# Minibinder edits against a mycothiol acetyltransferase domain

The target is the N-acetyltransferase domain of mycothiol acetyltransferase from Nocardioides sp. Its site spans a set of strands, the neighbouring helices and their connecting loops.

Target sequence: VTVRAFRADSGDAEEVLRVNAAAFAHHPEQGSMDATNLAERMAEPWFDPDGLLLATSAAADGGEQVLGFHWTKVHPGDAGAGAGPGVEVGEVYVVGIDPAAQGRGLGKVLTLAGLHHLAGRGVPEVLLYVESDNRPAIAVYAGLGFTHADDDTHVQYRR

Starting minibinder, 75 residues: GPEDFDALRQSPEENRPKMRALFRLLERFEAGEIDVDELVRLMDEERRSFGYPTDYPDDVLGPIPPEEAERRRRQ

Folding the sequences together gives this model.
């Protein structure tokens, strides 16, 4: 297993779509992301392909198979965001693991890799949102340095 | 309702000592010195030394996408 950044001209977009559909089969909006929606998100000014991290392994046909991804986001410093005006805020934006590859700790590895990227970007703060009753996830994130934010700490998203 | 999701935060500077150990393990993995299974094992050892549980499955790690969190907040 290798962890590497997304490459636009390599079939990675198709693999991200496949893994996303499988990992989020029961999620109302994320699981329905198609090629058009992915392209629209990748066209946003915040998109950084170095911050879209893939866990890969060798496929039986000699190519690569994507096992999971962590898509990070860095919000531009606007007046309503996180740590104040002009300050960028990082986010654990989407983490998806192919169900066939679950149970190996890849989610923790990919989250750590994304945090490494965001730390290298110099963001003062990283945010994420999680189901309140997902105690296993909250515990994993606590072991990666996360604590609860207050209700005023969130980022604004454009439609 | 309004409490069906949590916002979590992490400050890289405030967490530097804890995160440095984990980032060094990641860097050893990226250099090919350890494989992914050994990286996971060593990460769990580091997390245990900080008093965190290590036996949670990773198949429940999906954060709520930001658009979903915003939709729930408006309801």

The binder's strand (residues 5–10) pairs with target backbone along Val126–Val130 and Thr147–Ala149. Its first two helices cover the target helix around Leu112, and a long loop leads to a third helix near target Tyr93 and Tyr129. Nothing has been assayed: all structures and binding effects are a model's predictions.

Each design is built on the running best, initially the starting minibinder, and compared with it. Edited residues belong to the binder, and the partners they touch belong to the target.

## Design 1: Ile64Val and Pro65Arg

At the end of the long loop, Ile64 shares a backbone hydrogen bond with target Tyr129 and rests against Glu131, while Pro65 touches Gln30. Predicted binding is about the same, so neither edit is kept.

Arg65 reaches target Tyr93, but Val64 only grazes His27 and Tyr129, losing the backbone bond. Binder Arg71 and Arg72 also lose their salt bridges. The contacts do not explain why these losses cost so little.

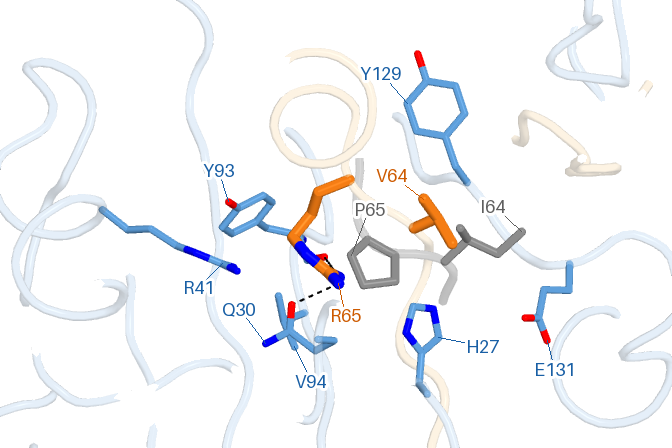
Ile64Val and Pro65Arg, with old side chains in gray, new ones in orange and target residues, including Gln30, Tyr93 and Tyr129, in blue. Throughout, dashed lines are the polar contacts of just the one model drawn; the text goes by what most predictions agree on, which may be fewer bonds.

## Design 2: Asp4Glu and Ala7Glu

Asp4, just before the strand, bonds backbone to backbone with target Ser132. In the strand, Ala7 does likewise with Ala149 and touches Tyr129. The design is predicted to bind about as tightly as the running best, which stays.

Both backbone bonds persist, and Glu7 adds packing against Ala149. These positions may accept glutamate because their hydrogen bonds come from the main chain.

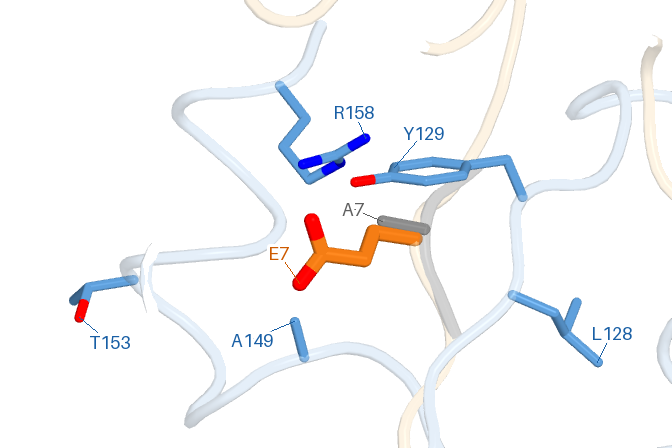
Ala7Glu beside target Leu128, Tyr129 and Ala149.

## Design 3: Arg9Thr and Gln10Phe

In the strand, Arg9 forms a salt bridge with target Glu125. Gln10 pairs with Val126, touches Phe146 and hydrogen-bonds to the Leu144 backbone. Predicted binding holds level, and the edits are set aside.

Phe10 keeps the pairing and trades its polar contact for nonpolar packing among target Leu115, Val126 and Leu144–Phe146. Thr9 loses the salt bridge, so a gain and a loss may cancel.

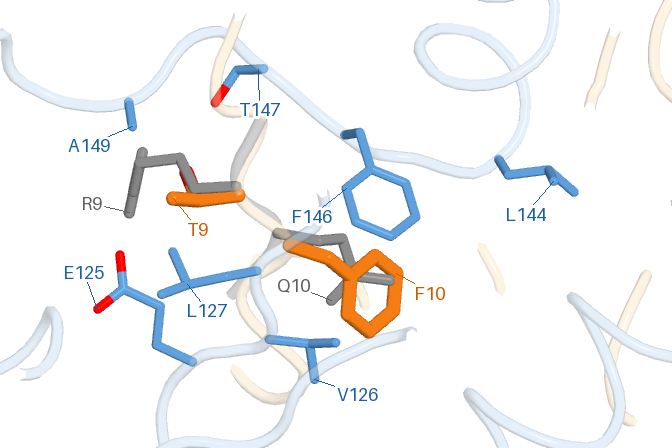
Arg9Thr and Gln10Phe with target Glu125, Val126, Leu144 and Phe146.

## Design 4: Asp37Leu and Arg71Tyr

Asp37 in the second helix forms a salt bridge with target Arg104, as Arg71 in the third does with Glu29. There is little change in predicted binding, and the running best stands.

Neither replacement finds a lasting partner. The salt bridges may contribute little, as is common where water competes for charged groups.

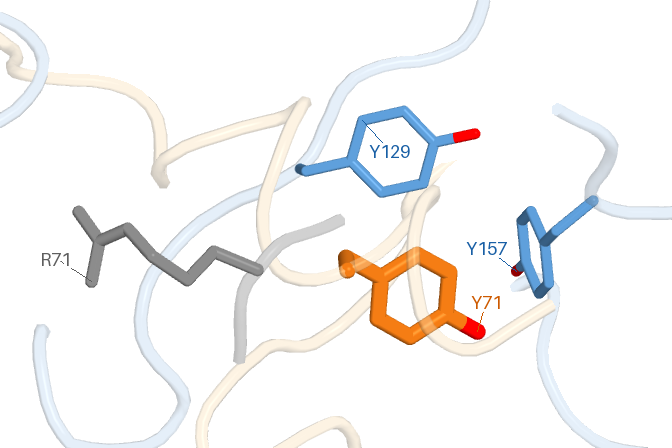
Arg71Tyr near target Tyr129 and Tyr157, with the old binder superimposed on the new pose.

## Design 5: Arg47Gln and Tyr56Gln

Arg47, in the second helix, touches target Gly143 and bonds to the Ala139 backbone, close to the like charge of Lys108. Loop residue Tyr56 lies against Pro136 and Ala139. This pair is predicted to bind much as before and is not kept.

Gln47 hydrogen-bonds to Lys108 and the Gly143 backbone, while Gln56 makes no stable contact. Relief of repulsion may offset the lost packing.

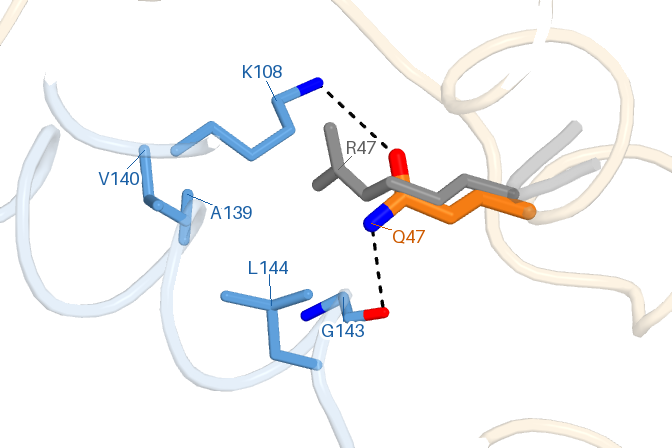
Arg47Gln with target Lys108, Ala139 and Gly143.

## Design 6: Tyr56Glu and Pro66Arg

Tyr56 rests on target Pro136 and Ala139, and Pro66, at the start of the third helix, on Tyr93 and Tyr157. The design is predicted to bind more tightly and becomes the running best.

Glu56 retains the tyrosine's partners and adds Val140. Arg66 lies against Tyr129, and its backbone bonds to Glu91, while neighbouring binder Glu67 gains a salt bridge with target Lys73. Replacing proline frees a backbone NH, which plausibly helps seat this helix, though neither edit is tested alone.

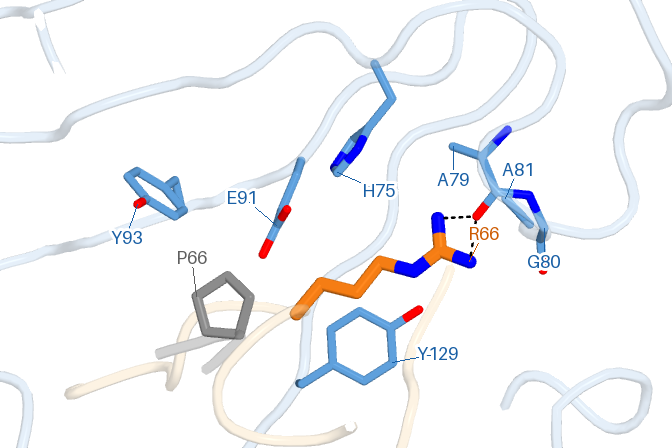
Pro66Arg among target His75, Glu91, Tyr93 and Tyr129.

## Design 7: Phe5His and Gly62Arg

Strand residue Phe5 touches target Tyr129 and bonds through its backbone to Ser132. Gly62, in the long loop, only brushes Phe24 and Val95. Predicted binding is essentially unchanged, so design 6 remains the running best.

Arg62 hydrogen-bonds to target His27 and Gln30, meets Phe24 and forms a salt bridge with Glu131. His5 loses the Tyr129 contact. That loss, or the cost of immobilizing a flexible arginine, may absorb any gain.

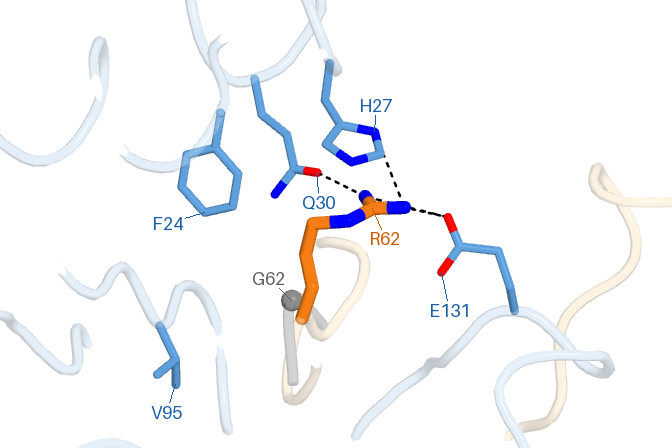
Gly62Arg with target Phe24, His27, Gln30 and Glu131.

## Design 8: Gln10Phe and Lys18Leu

Gln10 pairs with target Val126, bonds to the Leu144 backbone and touches Phe146. Lys18, in the first helix, has no regular partner. The result is predicted to bind more tightly, and both edits carry forward.

Phe10 preserves the pairing and nestles against Leu115, Val126, Gly145 and Phe146, whereas Leu18 only skims Gly143. An aromatic ring in this nonpolar patch is a likely explanation, and unlike in design 3, binder Arg9 keeps its salt bridge. Leucine could also help by stabilizing its helix, so the credit is unresolved.

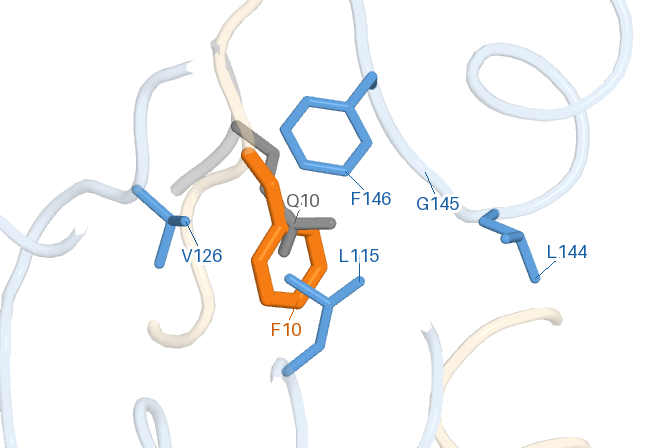
Gln10Phe with target Leu115, Val126, Gly145 and Phe146.

## Design 9: Val36Arg and Leu61Phe

Val36, in the second helix, touches target Val1. Loop residue Leu61 sits among Gly107, Ala137, Val140 and Tyr141, its backbone bonded to that tyrosine. This design is predicted to bind more weakly and is dropped.

Phe61 leaves the pocket, making only a backbone bond to Asn134. Arg36 adds target contacts but approaches the positive charge of Arg104. Either a ring too bulky for the pocket or charge repulsion could be responsible.

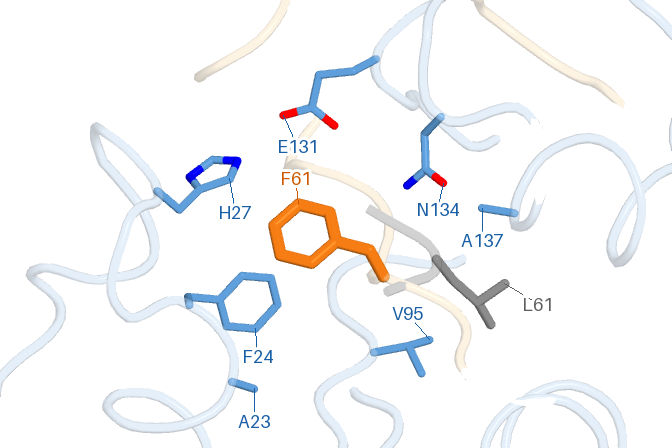
Leu61Phe near target Phe24, Asn134 and Ala137.

## Design 10: Leu8Met and Glu70Ile

Mid-strand, Leu8 pairs with target Leu128 and fits among Val130, Tyr141, Phe146 and His148. Glu70, in the third helix, has no persistent contact. The edited binder is predicted to bind more weakly, leaving design 8 in place.

Met8 keeps the pairing and reaches Ile138 and Thr147 but loses Val130, while Ile70 remains unengaged. Flexible methionine may fit less snugly than leucine, although isoleucine could also disfavor the helix.

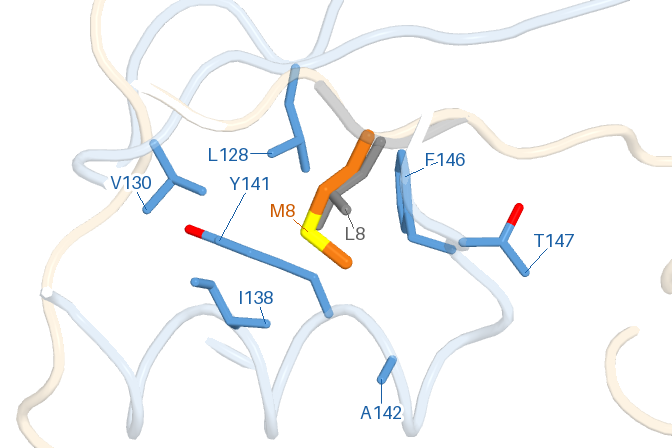
Leu8Met among target Leu128, Val130, Ile138, Tyr141 and Phe146.

## Design 11: Ala7Phe and Pro12Ala

Ala7 touches target Tyr129 and pairs with Ala149, while Pro12, just past the strand, rests on Ala119. Together the edits give a design predicted to bind more weakly, and neither is retained.

Phe7 spreads over Leu127, Tyr129 and Ala149–Asp151, and Ala12 bonds to the Pro124 backbone. However, binder Phe5, Leu8 and Ser11 lose contacts with target Tyr129, Val130 and Pro124, respectively. The large ring may gain its contacts at the expense of the strand's overall fit.

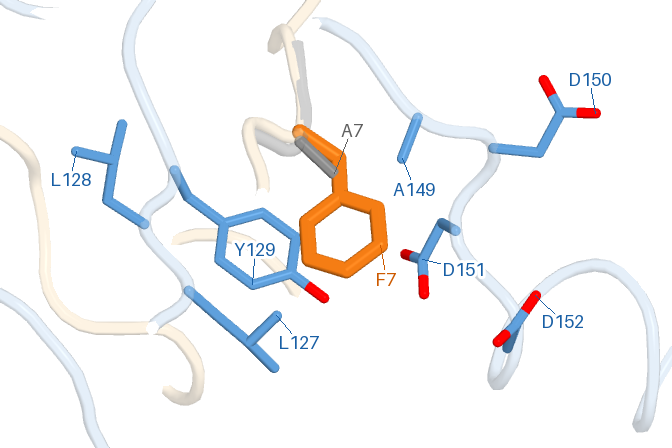
Ala7Phe with target Leu127, Tyr129, Ala149 and Asp151.

## Design 12: Pro12Ala and Gly62Tyr

Pro12 touches target Ala119, and Gly62 now lightly brushes Tyr129, Val130 and Asn134. Predicted binding is comparable to that of the running best, which is unchanged.

Tyr62 meets target Phe24. Ala12 again bonds to Pro124 as binder Ser11 lets go. Since that exchange is tolerated here, Ala7Phe looks the likelier liability in design 11, unless Tyr62 is compensating.

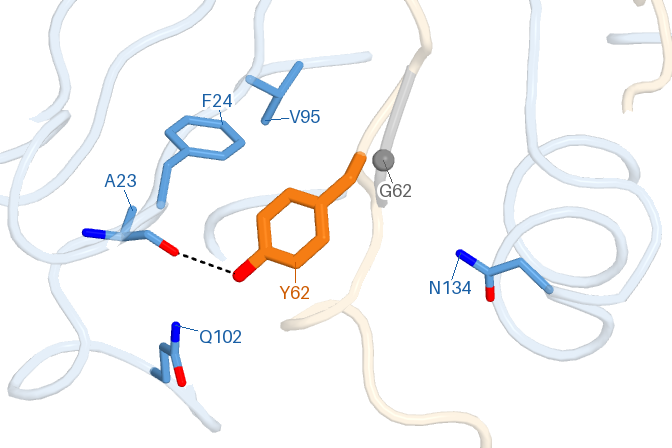
Gly62Tyr near target Phe24, Val95 and Asn134.

## Design 13: Asp44Glu and Arg47Tyr

In the second helix, Asp44 forms a salt bridge with target Lys108. Arg47 lies near the same lysine and now bonds to the Gly143 backbone. The pair is predicted to bind more weakly and is discarded.

Glu44 scarcely contacts Lys108, and Tyr47 leans on Gly143 and Leu144 without the hydrogen bond. The lost polar interactions may outweigh the removal of repulsion: keeping a charge does not guarantee keeping a salt bridge's geometry.

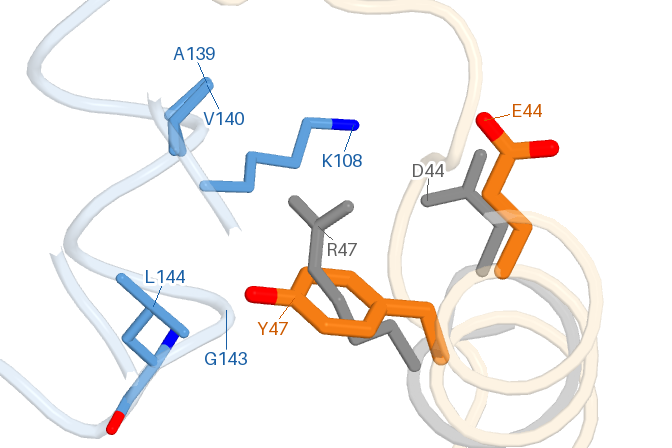
Asp44Glu and Arg47Tyr with target Lys108, Gly143 and Leu144.

## Design 14: Glu67Ala and Ala69Lys

In the third helix, Glu67 forms a salt bridge with target Lys73, and Ala69 sits against Tyr129. Predicted binding weakens, so the running best stays.

Neither new residue holds a target contact. Alanine cannot supply the charge, and lysine may be too long for the spot beside Tyr129. Either could loosen this helix.

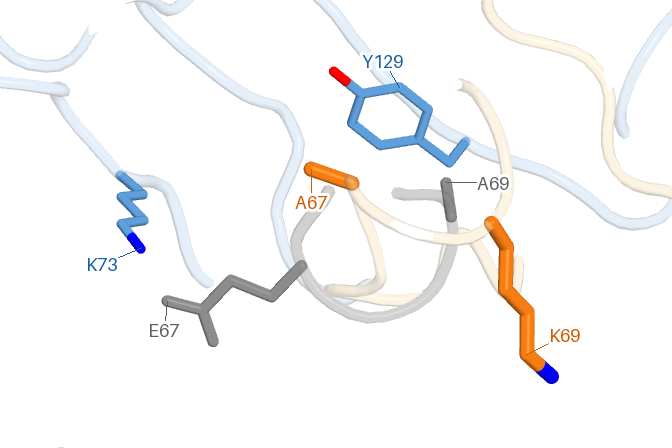
Glu67Ala and Ala69Lys with target Lys73 and Tyr129.

## Design 15: Leu26Val and Leu61Ile

Leu26, in the first helix, covers target Leu112, Ala113 and His116, while Leu61 occupies the pocket beside Val140 and Tyr141. The design is predicted to bind more weakly and is not carried forward.

The shorter Val26 reaches only Leu112. Ile61 leaves the pocket, as phenylalanine does in design 9, and contacts Phe24 and Asn134. Leucine's length and branching probably matter beyond its hydrophobicity, though the two positions cannot be separated here.

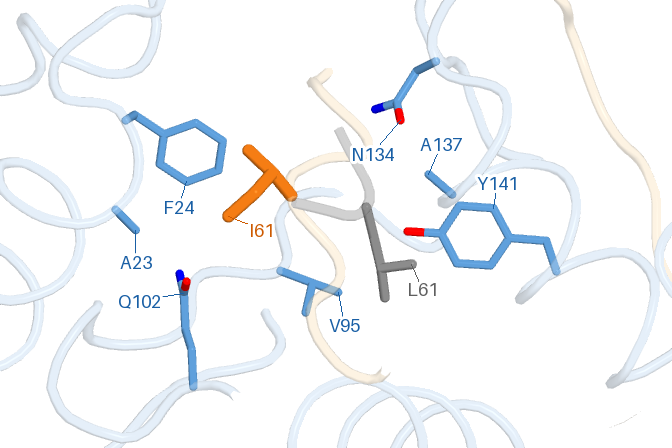
Leu61Ile with target Phe24, Asn134, Ala137 and Tyr141.

## Design 16: Thr54Ser and Glu70Ile

Loop residue Thr54 grazes target Lys108, and Glu70 has no stable partner. Predicted binding stays about level, and the edits are not adopted.

Ser54 and Ile70 are just as peripheral, which probably explains the result. The tolerance of Ile70 here points toward Leu8Met as the cost in design 10.

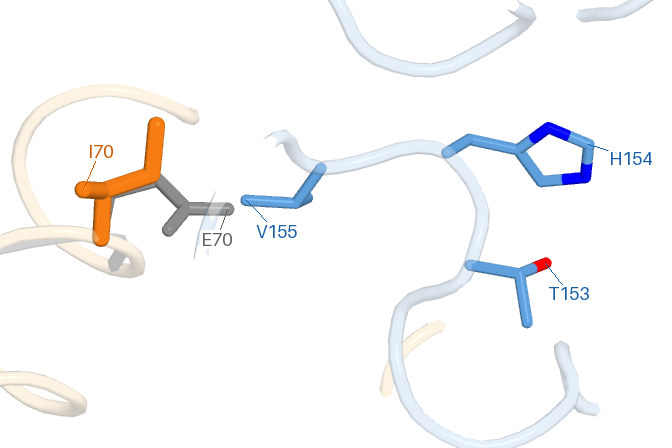
Glu70Ile near target Thr153, His154 and Val155.

## The resulting binder

Design 8 is the overall best. It carries Gln10Phe, Lys18Leu, Tyr56Glu and Pro66Arg and is predicted to bind far more tightly than the start, with a confidently modelled interface.

Final sequence: GPEDFDALRFSPEENRPLMRALFRLLERFEAGEIDVDELVRLMDEERRSFGYPTDEPDDVLGPIPREEAERRRRQ

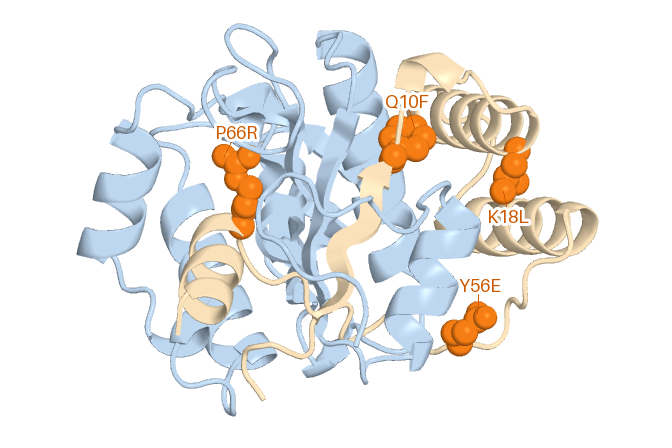
The whole final complex, with the target in pale blue, the binder in pale orange and side chains that differ from the start as orange spheres.

## What this target wants from a binder

The predictions favor a binder strand that pairs with target Val126–Val130 and Thr147–Ala149, with Leu8 and Phe10 in the nonpolar patch around target Phe146 and Arg9 facing target Glu125. On the helices, they favor hydrophobic binder residues 22, 23, 26 and 43 over target Leu112, flanked by Asp44 opposite target Lys108 and a hydrogen-bond donor at 47. Farther along, they favor binder Leu61 beside target Tyr141, Arg66 with its backbone free to bond target Glu91, acidic Glu67 facing target Lys73, and small Ala69 against target Tyr129.

Because the edits come in pairs, these preferences are inferences. Added contacts at binder position 62 bring no clear predicted benefit, and the salt bridges at 37 and 71 appear dispensable. The predictions argue against a bulky ring at 7, a positive charge at 36, breaking the polar contacts at 44, 47 and 67, and replacing the leucines at 8, 26 and 61, even with similar hydrophobic side chains.